# Fitting a nanobody to an ArsR-type protein

A glutamate projecting from a helix was the most distinctive residue of this site, offering a negative charge, hydrogen-bond acceptors and a short hydrocarbon stem. It belonged to the target, a bacterial HTH arsR-type domain-containing protein. All structures and binding outcomes here were computed, and none was measured.

Target sequence: MPLALDPLIHQETRLRIVALLAGLGEGAKAEFTWLKEALGLTEGNLSSHLQKLEEAGYVRVEKGFRGKRPKTWVALTPEGRAAYEAYRKALLDLLQGR

Starting nanobody: EVQLVESGGGLVQPGGSLRLSCAASGFSLEFKQMSWVRQAPGKGLEWIGRIAGGGPTAYNPSLESLVTISRDNSKNTLYLQMNSLRAEDTATYYCARSKGYVDNNVWGLEYWGQGTTVTVSS

Computed backbone of the complex, before any changes:
Amino acid sequence: MPLALDPLIHQETRLRIVALLAGLGEGAKAEFTWLKEALGLTEGNLSSHLQKLEEAGYVRVEKGFRGKRPKTWVALTPEGRAAYEAYRKALLDLLQGR
Amino acid sequence: EVQLVESGGGLVQPGGSLRLSCAASGFSLEFKQMSWVRQAPGKGLEWIGRIAGGGPTAYNPSLESLVTISRDNSKNTLYLQMNSLRAEDTATYYCARSKGYVDNNVWGLEYWGQGTTVTVSS
Repeated sequence: MPLALDPLIHQETRLRIVALLAGLGEGAKAEFTWLKEALGLTEGNLSSHLQKLEEAGYVRVEKGFRGKRPKTWVALTPEGRAAYEAYRKALLDLLQGR
Repeated sequence: EVQLVESGGGLVQPGGSLRLSCAASGFSLEFKQMSWVRQAPGKGLEWIGRIAGGGPTAYNPSLESLVTISRDNSKNTLYLQMNSLRAEDTATYYCARSKGYVDNNVWGLEYWGQGTTVTVSS
């Protein structure tokens, strides 16, 4: 029985978002503009994909400030990290013919 | 129209088990974080747990040994399995959904069912 690839993560843009956030380490968060620039995305494209991830419970989007400027922060949730790790295993199995 | 309808409540003896259902209509449960919450008579809302779109769950530590959340996407239905029920588990049980991530609480839940009542009594 092949493992299902999580359709939320198995999409080019969302995979890049989740992988980047996972690489920051547990508990880390990224500022929205930094994430947008690191991935080379438009603001609308990033926002649309983050909404889907947020609705699934995979990311947390927090409003805050740096000085007096409003900032938006994005973090991978424990559930999102677990889903990403399961995705990696499923993808590896698929690529190995299992 | 988005609707959540809980069912499966009723009278159960202490030590018993019960599975509650939450039928969703107007949207697909697939890929959505869903939550269960309860309210005992005269008490505030108590978060039970959540299930992420891909399956990972998290539970209120005080209830973790009693409950399991699952879903069946083919039936668009969320489940709460409860075991070893006690009189203090008497409550109205709700399923709920939010647009954003909801941590170990009830803040931010936007769509709620009507609730189903569980009574644990001898």

Residues are numbered sequentially along each chain, not by an antibody scheme, and all substitutions were in the binder.

In the starting model, target E79 formed a salt bridge with binder R50 in CDR2 and a hydrogen bond with binder Y101 in CDR3. That tyrosine also lay against target G57, R60 and T77. In CDR1, F31 rested on target loop residues P7 and L8, while Q33 touched target G57 and made a backbone-to-backbone hydrogen bond with target E55. In CDR2, the backbones of G53 and G54 bonded to target A56 and Y58, respectively. Binder A52 sat against target Y58 and E79, and binder P56 against target E79 and A82.

## 1. F31L+A52F+K99Y

F31L+A52F+K99Y: predicted binding deteriorated sharply versus the running best, the starting design. The variant could not be placed reliably. Binder K99 had only grazed target E54 and E55, whereas F31 and A52 had both been packed into the interface. A ring replacing the small A52 may have crowded target Y58 and E79, but no substitution was isolated.

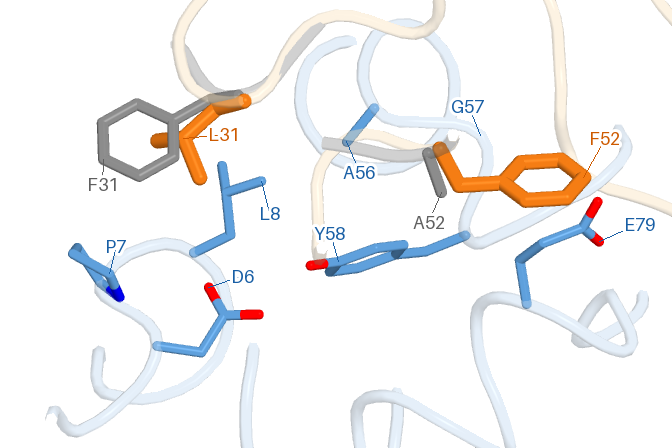
F31L+A52F laid onto the earlier pose near target P7, L8, Y58 and E79, with old side chains gray, new ones orange and target residues blue. These views use one predicted model apiece and draw its polar contacts as dashes; the description keeps to bonds found in a majority of the models.

## 2. F31I+Y101S

Once F31I+Y101S was introduced, the modelled interaction weakened greatly, and no dependable pose emerged. Serine keeps a hydroxyl but lacks tyrosine's ring and reach, so it probably could neither cover target G57, R60 and T77 nor bond to E79. F31I may also have contributed.

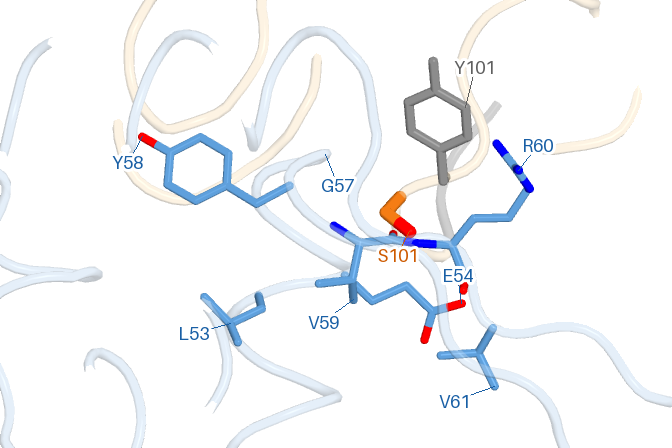
Y101S laid onto the earlier pose, beside target G57, V59 and R60.

## 3. N104D

For N104D, the model expected binding to rise, and this variant became the running best. Neither asparagine nor aspartate at this CDR3 position held a steady contact with the target. Elsewhere, binder R50 added packing against target E79, and binder P56 reached target A83. The new charge may have acted indirectly, perhaps through loop shape.

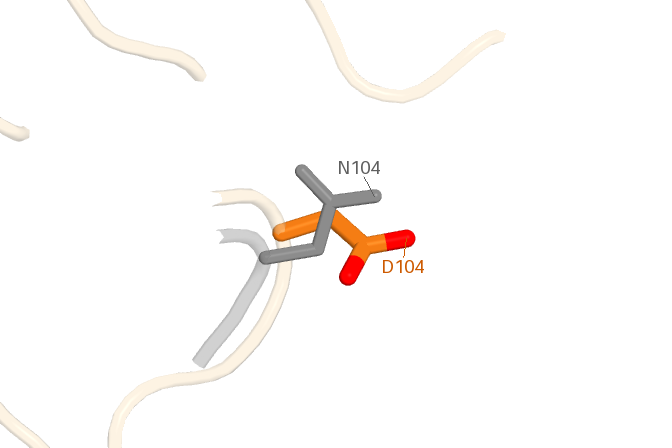
N104D, with no target residue near enough to be drawn.

## 4. F31G+P56Y+V102T

F31G+P56Y+V102T: computed binding deteriorated steeply versus the running best, leaving no trustworthy pose. Glycine removed the side chain that had covered target P7 and L8, and tyrosine may have been too bulky against the target helix at E79, A82 and A83. Binder V102 had made no lasting contact. The three effects could not be separated.

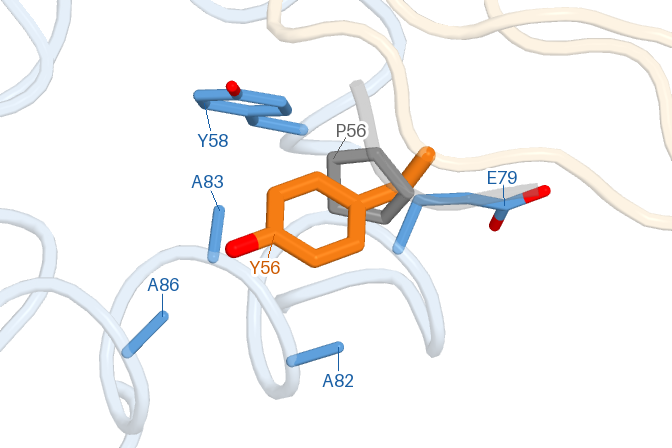
P56Y beside target E79, A82 and A83.

## 5. F31M+P56I

Once F31M+P56I was introduced, the predicted interaction persisted at about the same strength, and the running best stood. Flexible, hydrophobic M31 still covered target P7 and L8 and also reached Y58, while I56 kept target E79 and A82 but missed A83. Binder R97 gained a salt bridge to target E55, but binder R50 and A52 lost packing against target E79 and Y58, respectively. Gains and losses plausibly cancelled.

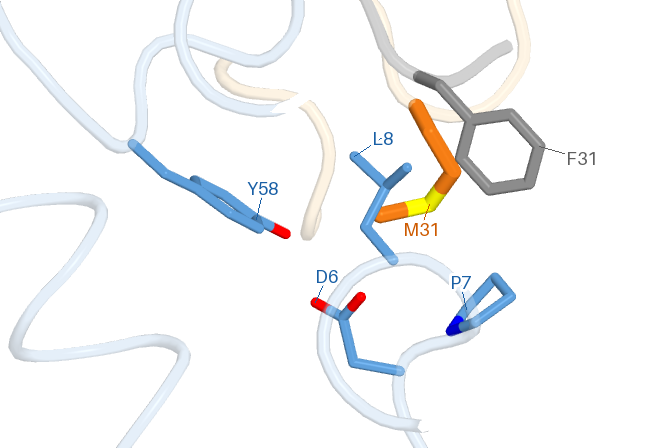
F31M beside target D6, P7, L8 and Y58.

## 6. Q33W

For Q33W, the model expected binding to fall a long way, and it found no convincing arrangement for the complex. Binder Q33 had sat close against target G57 with its backbone bonded to target E55. A large, rigid indole probably did not fit so close an approach.

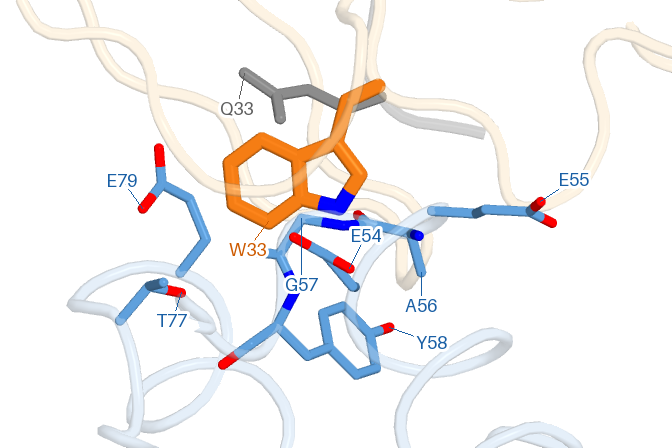
Q33W laid onto the earlier pose, near target E55, A56 and G57.

## 7. G54I+K99N+Y101D

G54I+K99N+Y101D: predicted binding deteriorated severely versus the running best, and the binder's placement became uncertain. Aspartate replaced an aromatic ring with a negative charge near target E79, while isoleucine may have distorted the glycine backbone that had bonded to target Y58. Either could have hurt, as could losing lysine's charge near target E54 and E55.

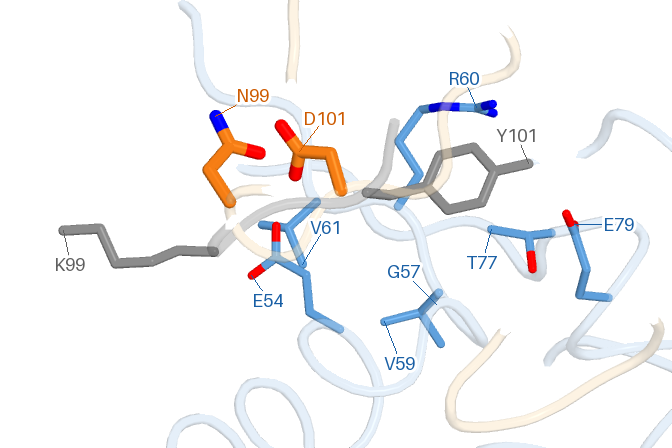
K99N+Y101D laid onto the earlier pose, near target E54, R60, T77 and E79.

## 8. F31M+Q33L

Once F31M+Q33L was introduced, the modelled interaction weakened. Both new residues kept their predecessors' contacts, but CDR2 loosened: binder R50, A52 and P56 lost packing against target E79, Y58 and A83, respectively. The CDR1 changes may have shifted how the neighbouring loop sat.

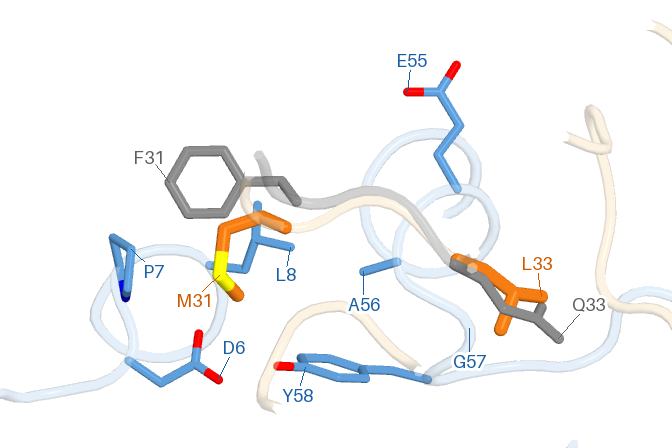
F31M+Q33L beside target P7, L8, E55 and G57.

## 9. Q33L

For Q33L alone, the model expected binding to fall, so variant 3 remained the running best. Leucine preserved the backbone bond to target E55 and the contact with G57, and binder D103 even gained a salt bridge to target R60. The contacts did not explain the decline.

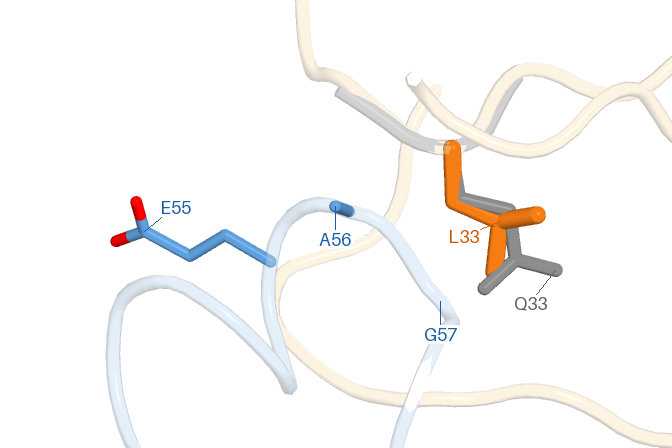
Q33L beside target E55, A56 and G57.

## 10. F31M+G55N+P56I

F31M+G55N+P56I: predicted binding improved over the running best, and all three were carried forward with N104D. M31 covered target P7 and L8, and I56 lay along target E79, A82 and A83. Binder G53 added a backbone hydrogen bond to target Y58, and binder R97 paired with target E55, although R50 and A52 lost the same packing as in variant 5.

Only G55N distinguished this variant from that neutral one, so it made the difference in this background. Since N55 had no steady target contact, it may have worked by reshaping the glycine-rich CDR2 turn.

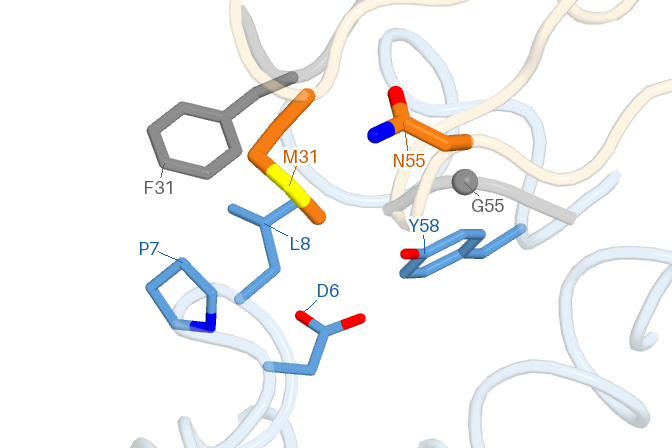
F31M+G55N, shown with target D6, P7, L8 and Y58.

## 11. Q33L+R97H

Once Q33L+R97H was introduced, the computed interaction strengthened, giving a new running best. L33 retained the backbone bond to target E55 and the contact with G57, while H97, at the base of CDR3, gave up the salt bridge to target E55. These contacts did not account for the gain. Because Q33L had been unfavourable in variant 9, its value apparently depended on R97H, on the substitutions from variant 10, or on both.

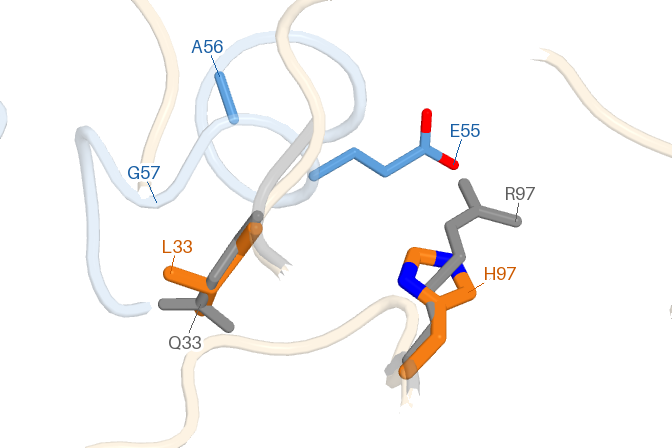
Q33L+R97H near target E55, A56 and G57.

## 12. L33Q

For the reversion L33Q, the model expected binding to fall, and leucine stayed. Glutamine made the same contacts, and binder K32 newly touched target E55, so again the contacts offered no explanation. The reversion did establish that the model preferred leucine in this background, the opposite of its earlier preference.

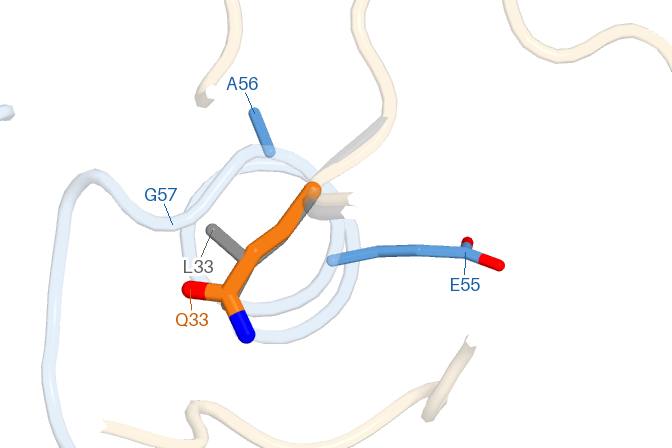
L33Q beside target E55, A56 and G57.

## 13. L33T+Y101M

L33T+Y101M: modelled binding deteriorated greatly versus the running best, with no reliable pose. Methionine lacks both the flat ring and the hydroxyl that tyrosine had presented to target E79. Shorter, beta-branched threonine may also have fitted poorly against target G57.

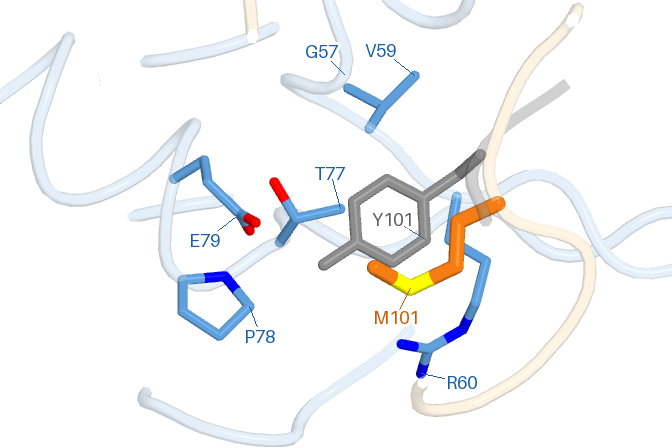
Y101M near target G57, R60, T77 and E79.

## 14. Y101W

Once Y101W was introduced, the predicted interaction weakened sharply. Tryptophan still lay against target G57, R60 and T77, and binder K32 picked up target E55, but position 101 lost both its packing and its hydrogen bond with target E79. This single substitution suggested that aromatic bulk was not enough without tyrosine's shape and hydroxyl.

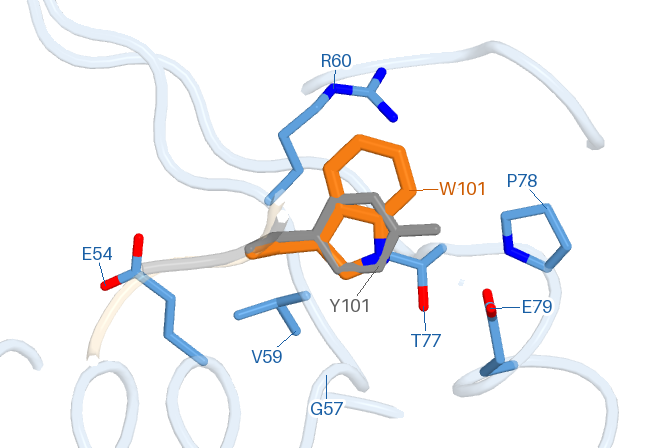
Y101W near target G57, R60, T77 and E79.

## 15. L33F+G53A+Y101F

For L33F+G53A+Y101F, the model expected binding to fall steeply and could not settle on a pose. F101 lacked the hydroxyl for target E79, F33 put a ring where tryptophan had fared badly, and A53 may have strained a backbone that had bonded to target A56 and Y58. The loss could not be assigned to any one of them.

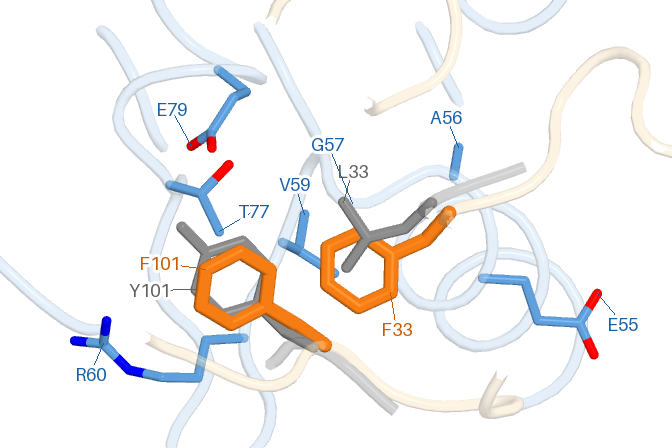
L33F+Y101F laid onto the earlier pose, near target E55, G57, R60 and E79.

## 16. D103G

D103G: predicted binding held about steady versus the running best, and the substitution was not kept. Neither residue engaged the target consistently, suggesting that this CDR3 side chain contributed little here.

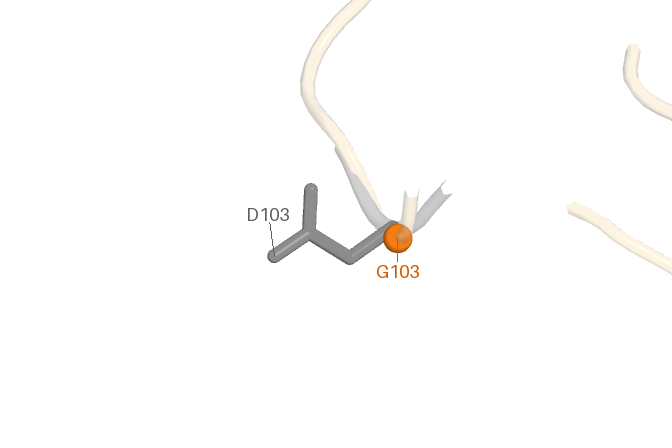
D103G, with no target residue near enough to be drawn.

## What the target wanted

The best design overall was variant 11, carrying F31M+Q33L+G55N+P56I+R97H+N104D. Its predicted binding was far better than that of the start, although confidence in its modelled interface was only moderate.

Final sequence: EVQLVESGGGLVQPGGSLRLSCAASGFSLEMKLMSWVRQAPGKGLEWIGRIAGGNITAYNPSLESLVTISRDNSKNTLYLQMNSLRAEDTATYYCAHSKGYVDDNVWGLEYWGQGTTVTVSS

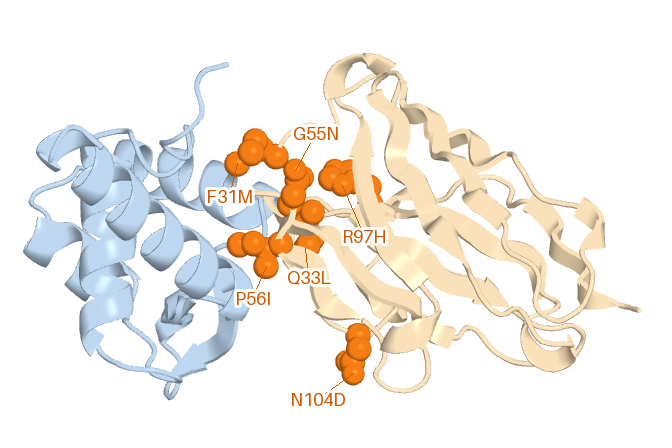
The whole final complex, with the target pale blue, the binder pale orange and side chains that differ from the start as orange spheres.

The predictions favoured a binder that held target E79 with arginine at position 50 and tyrosine at 101, whose ring also covered target G57, R60 and T77. Every variant that replaced Y101 fared far worse, though only Y101W tested it alone.

They also favoured a compact A52, with G53 and G54 supplying backbone bonds to target A56 and Y58. Hydrophobic side chains suited the flanks: methionine or phenylalanine at 31 against target P7 and L8, and isoleucine or proline at 56 along the helix. Position 33 bonded to target E55 through its backbone and accepted a medium-sized side chain, with leucine preferred only in the later background that included H97. Binder N55 and D104 helped without steady contacts of their own.

The changes to avoid were replacing Y101 and placing an aromatic ring at 33. Enlarging positions 52 to 54, putting tyrosine at 56, or using glycine, leucine or isoleucine at 31 also looked risky, but those appeared only in combination with other substitutions.